User: The target is a YcgL domain-containing protein from Arenimonas.

Target sequence: MPVFVYKSLRKPDTYLYVPARDAFGAVPEAVQAPLKPWQFVLEFELTTGRRLARVDAAVLARNLAERGFHLQFPPTVLDPLVAGGVGDG

Starting nanobody sequence: QVQLVESGGGLVQAGGSLRLSCTASGYTLEGYYLAWYRQAPGKERELVAAIDPDGDASYADSVKGRFTISRDNTKNTVSLQMDSLKPEDTAVYYCNAVDLGGLSGRIREFWGQGTQVTVSS

Predicted structure:
Amino acid sequence: MPVFVYKSLRKPDTYLYVPARDAFGAVPEAVQAPLKPWQFVLEFELTTGRRLARVDAAVLARNLAERGFHLQFPPTVLDPLVAGGVGDG
Amino acid sequence: QVQLVESGGGLVQAGGSLRLSCTASGYTLEGYYLAWYRQAPGKERELVAAIDPDGDASYADSVKGRFTISRDNTKNTVSLQMDSLKPEDTAVYYCNAVDLGGLSGRIREFWGQGTQVTVSS
């Protein structure tokens, strides 16, 4: 399952995950307006065994399937790319 | 049940000011994403201003520098200060509140009934 990751240029350490490039339409306008503009970070393939630094892969997959997006706010400042096979840590 | 009630609309001359207020009953607005939308006759509803739970605001280009959105969680209100009003600002203004539902992921969205703003030239 492809995942496209964007970071907010307005709110630090806030990331948006969507199942298609630039697929922002599922995000309510009132929610995304204070976060825009978005900056594309990366694309990756979400697989069942994949570990991510900031979010459980099953939670991410569920939110993408059910809502069309996943929005990740800090409490922990971790780079999504740091999760190249290592869990929360 | 959340009920959102707008107030402060009315008739004003161009260059004038109005302050809209929106008060919630039934739920606290703390943690909600709050917004004002407007809809002119024959047009689609458009976002005017939004303010997140941390108080960070965003504005449509057509109102930047003239409108200010603010929230007061202790009074359970969101307000829109509208200065330097133009005839093109004439519309029904709607209050909107969105709760992302935390970890459960269930989104809740609420709308007010609207308040008329009319700007005469």

Advisor: Every structure and outcome here reflects how a prediction model sees the interface, and none comes from a laboratory measurement.

User: With each chain numbered sequentially, what do the binder changes p.Leu100Ile and p.Ser104Thr do?

Advisor: The modelled interaction gets stronger, and this mutant becomes the incumbent, the design that further changes build on. In CDR3, Ile100 rests against target Val31 and Phe73, as leucine did, while neither serine nor threonine at 104 makes a lasting contact. Isoleucine's branching may suit that hydrophobic patch better, but the two changes are not tested separately.

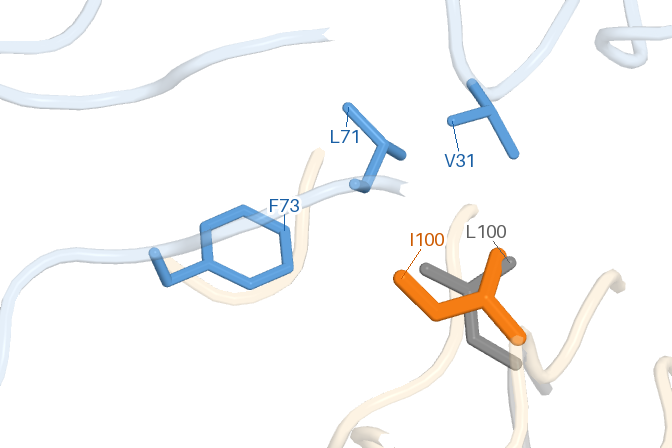
The p.Leu100Ile change is shown with the old side chain in gray, the new one in orange, and target Val31, Leu71 and Phe73 in blue. Here and below, any dashes link polar atoms that lie close in one sampled model; some don't hold up in repeat predictions, and the text doesn't count them.

User: What about p.Ile107Val?

Advisor: It is predicted to improve binding and is kept. This CDR3 residue lies against target Arg67 and Phe69 before and after losing a carbon. Elsewhere, binder Asp56 now touches target Lys11, and binder Gly102 gains a backbone hydrogen bond to target Arg67. The smaller side chain may let the loop settle more closely.

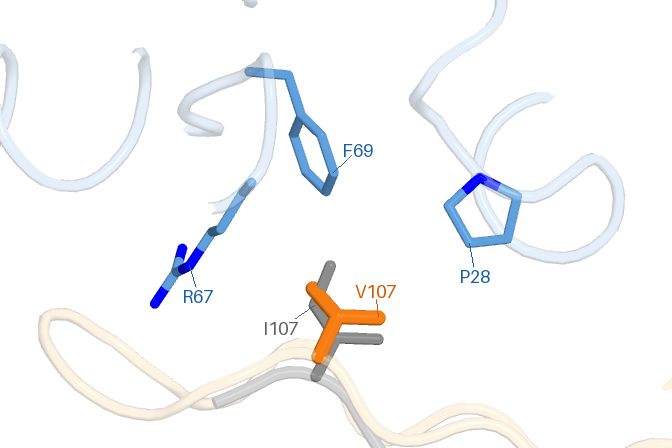
Binder p.Ile107Val appears with target Pro28, Arg67 and Phe69.

User: How do p.Asp52Ala and p.Ser58Ala fare?

Advisor: By the model, this mutant is more likely to bind, so it takes over as incumbent. In CDR2, position 52 gives up a salt bridge with target Lys11 but still meets Pro34. Position 58 loses its hydrogen bond to the backbone of target Ala33 while staying against that residue. Binder Asp56 switches its salt bridge from target Lys11 to Arg10. Alanines plausibly suit this nonpolar stretch of helix, though neither change can take the credit alone.

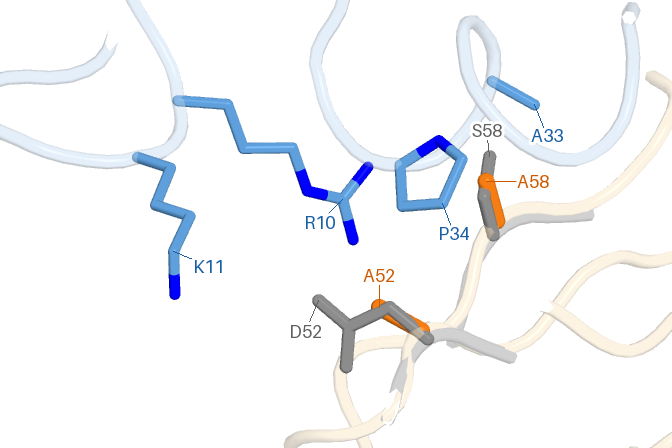
The changes p.Ser58Ala and p.Asp52Ala are drawn with target Arg10, Lys11, Ala33 and Pro34.

User: And p.Gly101Ile with p.Gly105Glu?

Advisor: The modelled interaction gets much weaker, and the incumbent stays. Binder position 101 loses its backbone hydrogen bond to target Arg67, whereas 105 keeps its own. The backbone bond from binder Leu103 to target Asn63 also disappears. Glycine permits turns that other residues resist, so replacing two may strain CDR3.

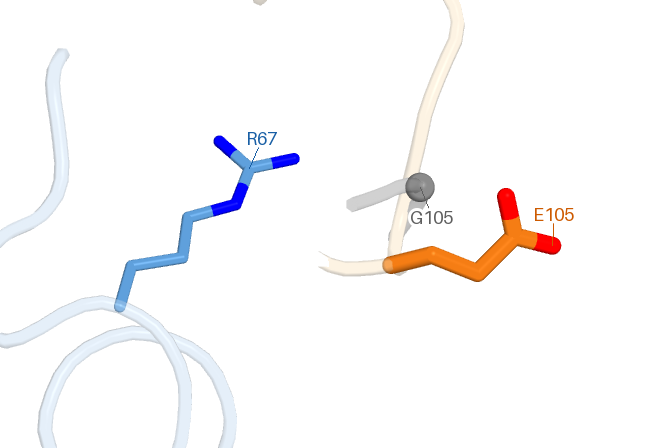
Binder p.Gly105Glu is shown beside target Arg67.

User: What happens with p.Tyr32Ser, p.Gly102Pro and p.Leu103Arg?

Advisor: The combination is computed to be favorable, and all three carry forward. In CDR3, Arg103 forms a salt bridge with target Asp79, replacing leucine's backbone hydrogen bonds to target Asn63 and Arg67. Binder positions 102 and 105 also lose backbone bonds to Arg67, but Thr104 gains one to Asn63, and binder Tyr33 reaches target Phe73. Position 32 in CDR1 has no stable contact either way. The new charge pair and a proline-stiffened loop may together outweigh the lost bonds.

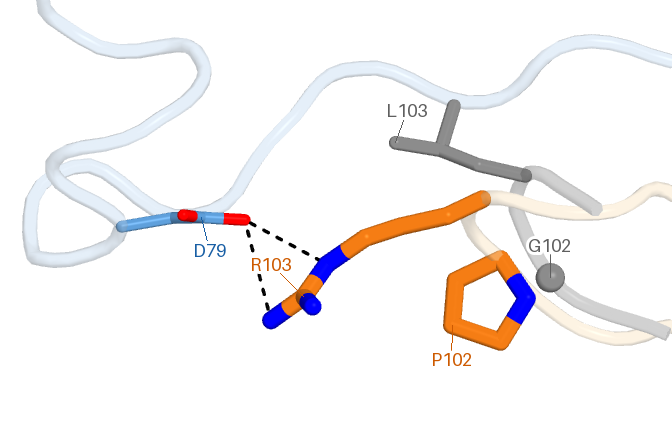
With the old binder laid onto the new pose, p.Leu103Arg and p.Gly102Pro appear with target Asp79.

User: What do p.Thr28Ser and p.Gly101Asn do?

Advisor: Predicted binding is about the same, so neither is kept. Neither binder position holds onto the target, before or after. Gly101 no longer bonds to target Arg67 in this incumbent, which may help explain why replacing it is tolerated here.

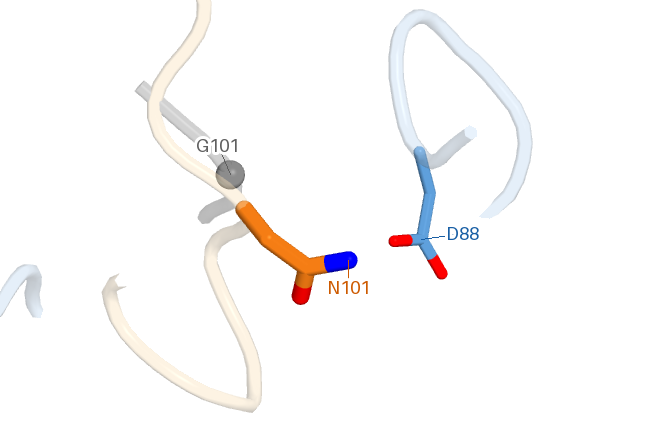
Binder p.Gly101Asn is drawn with target Asp88.

User: How about p.Ala57Thr?

Advisor: It is computed to be roughly neutral, and the incumbent stands. This CDR2 residue hydrogen-bonds to target Arg10 through its backbone, which threonine offers just as alanine does.

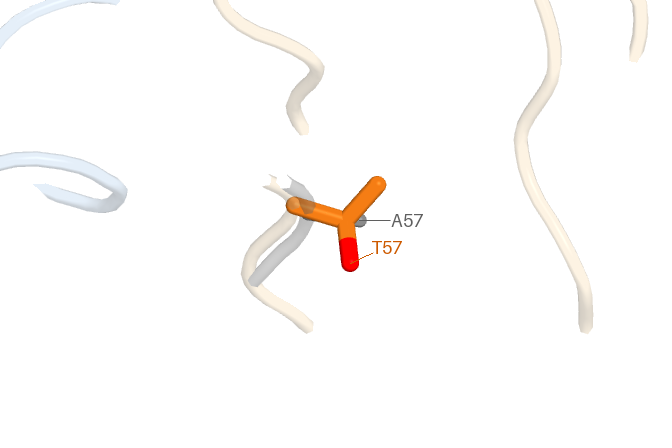
Binder p.Ala57Thr is shown, with no target residue near enough to draw.

User: And p.Thr28Ser alone?

Advisor: The modelled interaction is essentially unchanged, so Thr28 stays. This CDR1 position makes no lasting target contact with or without its methyl group.

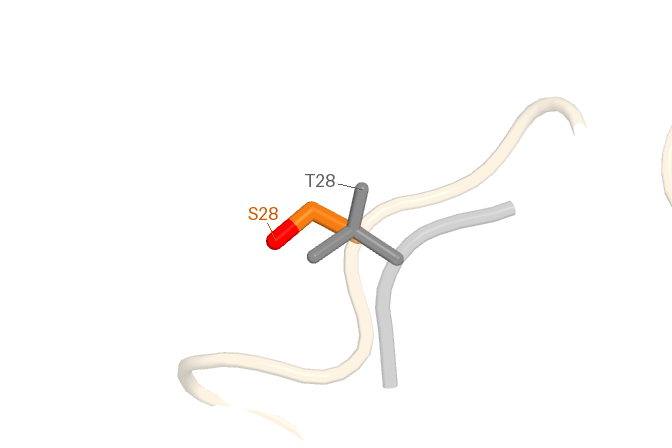
The view of p.Thr28Ser has no target residue within drawing range.

User: What comes of p.Tyr33Arg with p.Ala52Val?

Advisor: The mutant is far less likely to bind, by the model, and is dropped. In the incumbent, CDR1 Tyr33 covers target Ala30, Val31, Pro34 and Phe73, and binder Ala52 also touches Pro34. The mutant cannot be placed reliably, so its contacts are unknown. A charge on that nonpolar patch is a likely problem, and valine might add crowding.

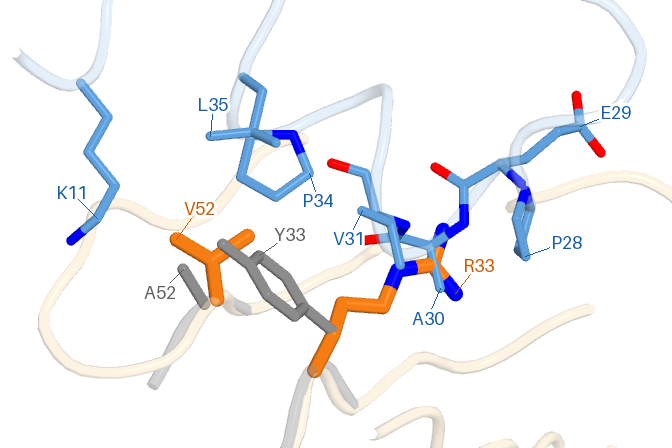
Laid onto the earlier design's pose, p.Tyr33Arg and p.Ala52Val appear with target residues including Ala30, Val31 and Pro34.

User: What if p.Thr28Ser and p.Ala57Thr are combined?

Advisor: Together they leave predicted binding about level, as each does alone, and the incumbent remains. Binder Ser28 has no steady partner, and Thr57 preserves the backbone bond to target Arg10.

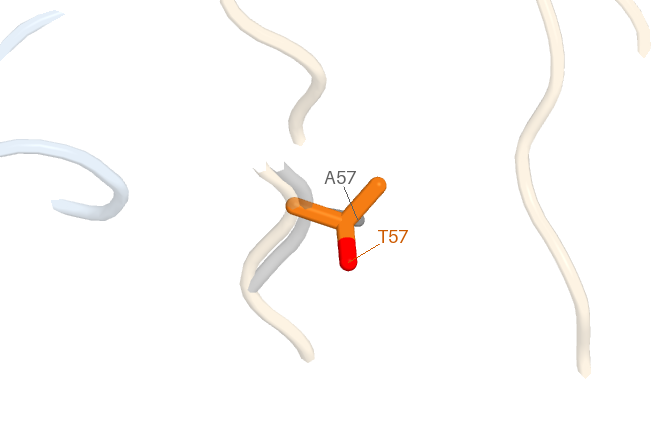
This mutant's p.Ala57Thr is pictured, with no target residue close enough to include.

User: How does p.Tyr33Phe with p.Val98Phe turn out?

Advisor: The pair is predicted to impair binding severely and is not kept. Binder Phe33 retains target Val31, Pro34 and Phe73, loses Ala30, and adds Leu35 and Leu71. In CDR3, Phe98 keeps target Pro28 and Val31 and reaches Phe69, which binder Val107 no longer touches. Framework Tyr37 moves from target Glu29 to Ala30. Extra bulk at 98 may displace its neighbors, or the hydroxyl at 33 may matter. Either way, new hydrophobic contacts need not mean a better fit.

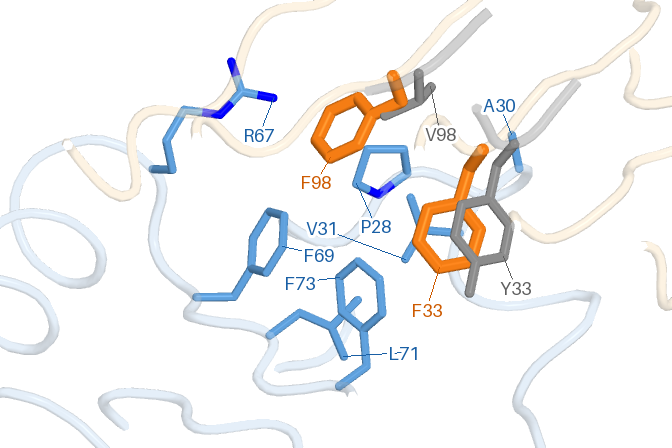
The changes p.Tyr33Phe and p.Val98Phe appear with target residues including Pro28, Val31, Phe69 and Phe73.

User: What about p.Glu30Arg, p.Gly55Ser and p.Ala57Thr?

Advisor: By the model, this mutant is about as likely to bind as the incumbent, which stays. Binder positions 30 in CDR1 and 55 in CDR2 make no persistent contact, even with the charge reversed at 30. Thr57 again keeps the backbone bond to target Arg10.

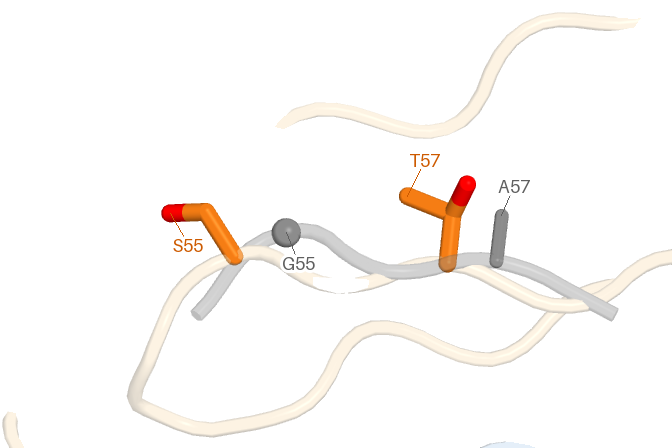
Binder p.Ala57Thr and p.Gly55Ser are shown, with no target residue near enough to draw.

User: And p.Ala58Val with p.Asn96Tyr?

Advisor: The computed effect is about neutral, so neither carries forward. Binder Val58 adds target Pro34 to its Ala33 contact, and CDR3 Tyr96 rests on target Ala30, which asparagine only grazed. Binder Ile100 reaches target Leu71, and binder Glu109 forms a salt bridge with target Arg67. However, binder Tyr33 and Ala35 come off Ala30, and Tyr37 leaves target Glu29. The gains and losses may cancel.

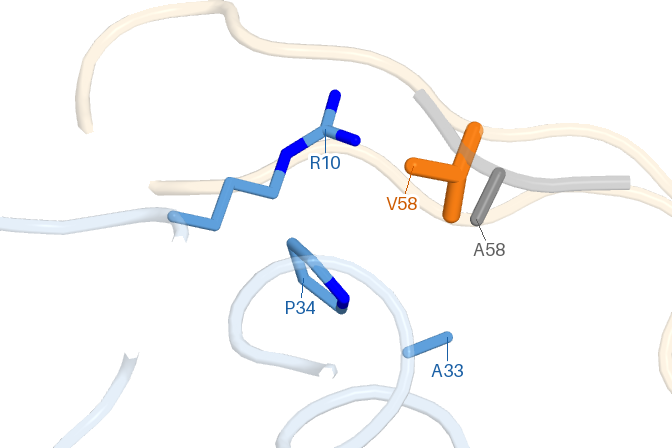
Binder p.Ala58Val is drawn with target Arg10, Ala33 and Pro34.

User: What do p.Ala35Leu and p.Pro102Arg do?

Advisor: They are computed to be strongly unfavorable, and the incumbent holds. Its CDR1 Ala35 sits against target Ala30, while Pro102 has no stable contact. No dependable binding arrangement emerges for the mutant. Leucine may be too large where two alanines meet, though removing proline could also loosen CDR3.

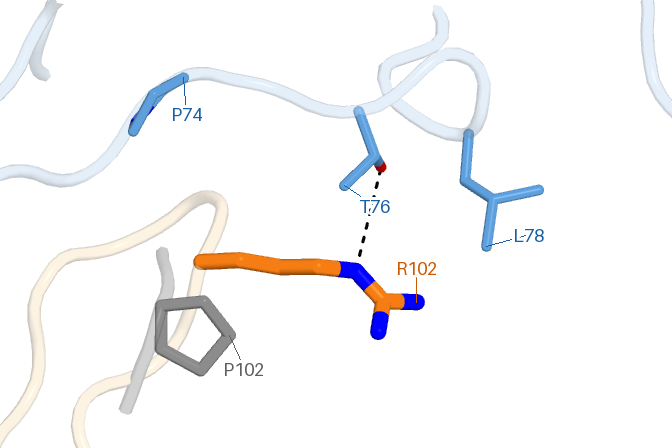
Binder p.Pro102Arg appears with target Pro74, Thr76 and Leu78.

User: How do p.Tyr33Leu and p.Asp54Ile fare?

Advisor: Predicted binding is greatly impaired, so both are discarded. They remove the ring covering the target's patch around Val31 and the CDR2 charge that pairs with target Lys11. The model finds no trustworthy placement for this mutant. Leucine may be a poor substitute for a flat ring, but the missing salt bridge could matter too.

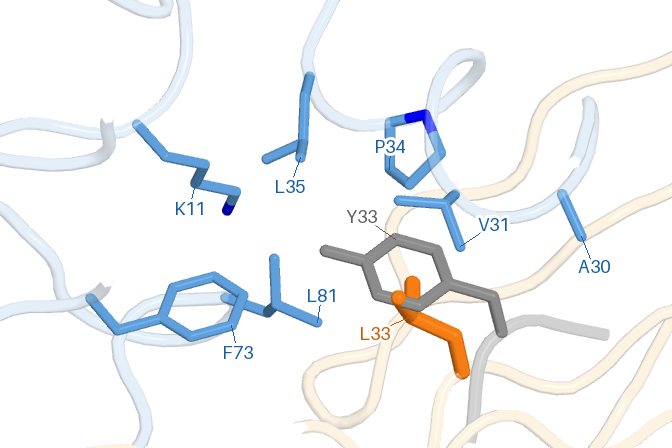
Binder p.Tyr33Leu is shown with target residues including Ala30, Val31, Pro34 and Phe73.

User: What about p.Tyr33Asn by itself?

Advisor: The modelled interaction becomes far weaker, and tyrosine stays. Binder Asn33 keeps target Val31 but loses Ala30, Pro34 and Phe73. The binder shifts, and its new links, an Asp56 salt bridge to target Lys11 and a Thr104 hydrogen bond to target Asp88, do not compensate. This mutant isolates position 33 and suggests that a small polar side chain cannot span the patch.

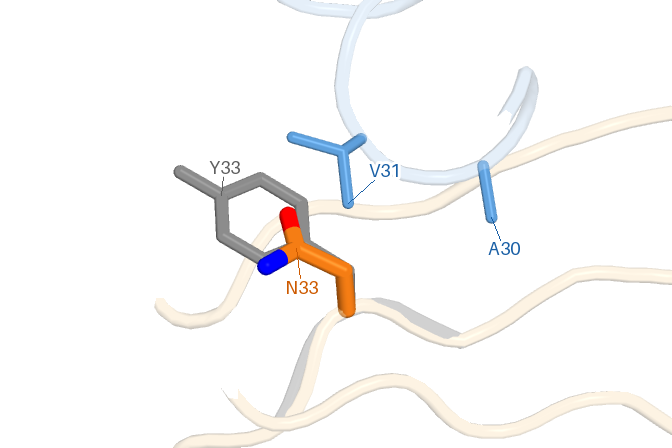
With the old binder laid onto the new pose, p.Tyr33Asn appears with target Ala30 and Val31.

User: What happens with p.Ala50Ile and p.Thr104Leu?

Advisor: Binding is much less likely, by the model, and the incumbent is retained. Its CDR2 Ala50 touches target Ala30, and Thr104 makes a backbone hydrogen bond to target Asn63. The mutant's placement is too uncertain to read contacts from. Leucine could in principle keep a backbone bond, so crowding at 50 is a reasonable but untested explanation.

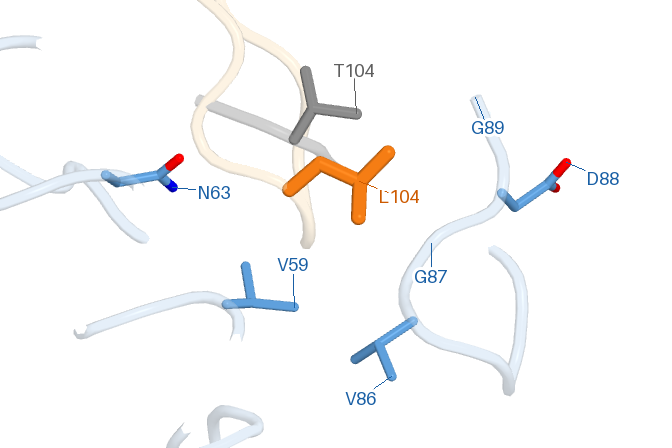
Binder p.Thr104Leu is drawn with target residues including Val59, Asn63 and Asp88.

User: And p.Tyr33Arg with p.Thr104Asp?

Advisor: This pair is computed to be highly unfavorable and is not adopted. The binder docks differently, with Arg33 leaving tyrosine's patch to lie against target Val41 and Leu42 and hydrogen-bond to the Val41 backbone. Binder Asp104 trades the bond to target Asn63 for a salt bridge with target Arg54, but sits near the like charge of the target's Asp56. Losing Tyr33 plausibly unseats the binder, although the two changes are not separated.

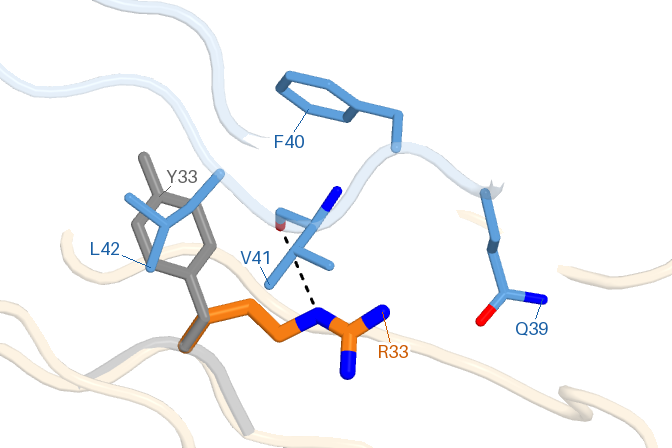
With the old binder laid onto the new pose, p.Tyr33Arg appears with target Gln39, Phe40, Val41 and Leu42.

User: Which design is best overall?

Advisor: It is the incumbent carrying p.Tyr32Ser, p.Asp52Ala, p.Ser58Ala, p.Leu100Ile, p.Gly102Pro, p.Leu103Arg, p.Ser104Thr and p.Ile107Val. By the model, it is far more likely to bind than the starting nanobody, and its interface is predicted with confidence.

Final sequence: QVQLVESGGGLVQAGGSLRLSCTASGYTLEGSYLAWYRQAPGKERELVAAIAPDGDAAYADSVKGRFTISRDNTKNTVSLQMDSLKPEDTAVYYCNAVDIGPRTGRVREFWGQGTQVTVSS

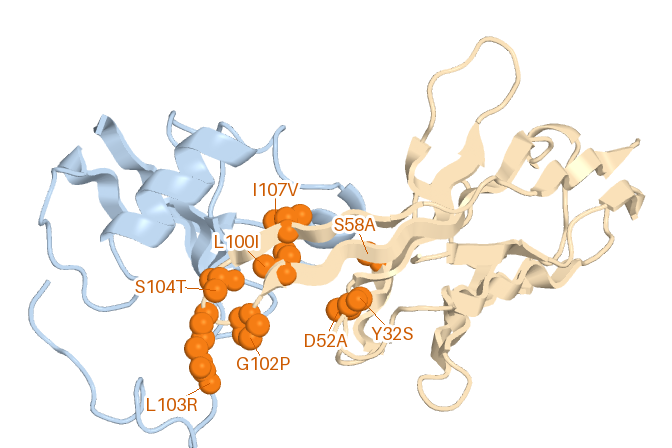
The whole final complex shows the target in pale blue, the binder in pale orange, and side chains that differ from the start as orange spheres.

User: What does this target want from a binder?

Advisor: The predictions favor a closely fitted nonpolar center over target Ala30, Val31, Pro34 and Phe73. Binder Tyr33 spans that patch, and every mutant replacing it fares far worse, though only asparagine is tested alone. Around it, they favor alanines at binder 35, 50 and 52, a small residue at 58, and compact branched side chains at Val98, Ile100 and Val107. Framework Tyr37 and Leu47 rest against target Glu29.

At the edges, the favored design pairs charges: binder Asp54 with target Lys11, binder Asp56 with target Arg10, and binder Arg103 with target Asp79. Binder positions 57 and 104 supply backbone hydrogen bonds, while the changes tried at 28, 30, 55 and 57 make little computed difference.

The predictions argue against replacing Tyr33. More tentatively, because those changes come in pairs, they also disfavor adding bulk at binder 35, 50, 52 or 98, removing the charge at 54, or replacing the glycines at 101 and 105 together.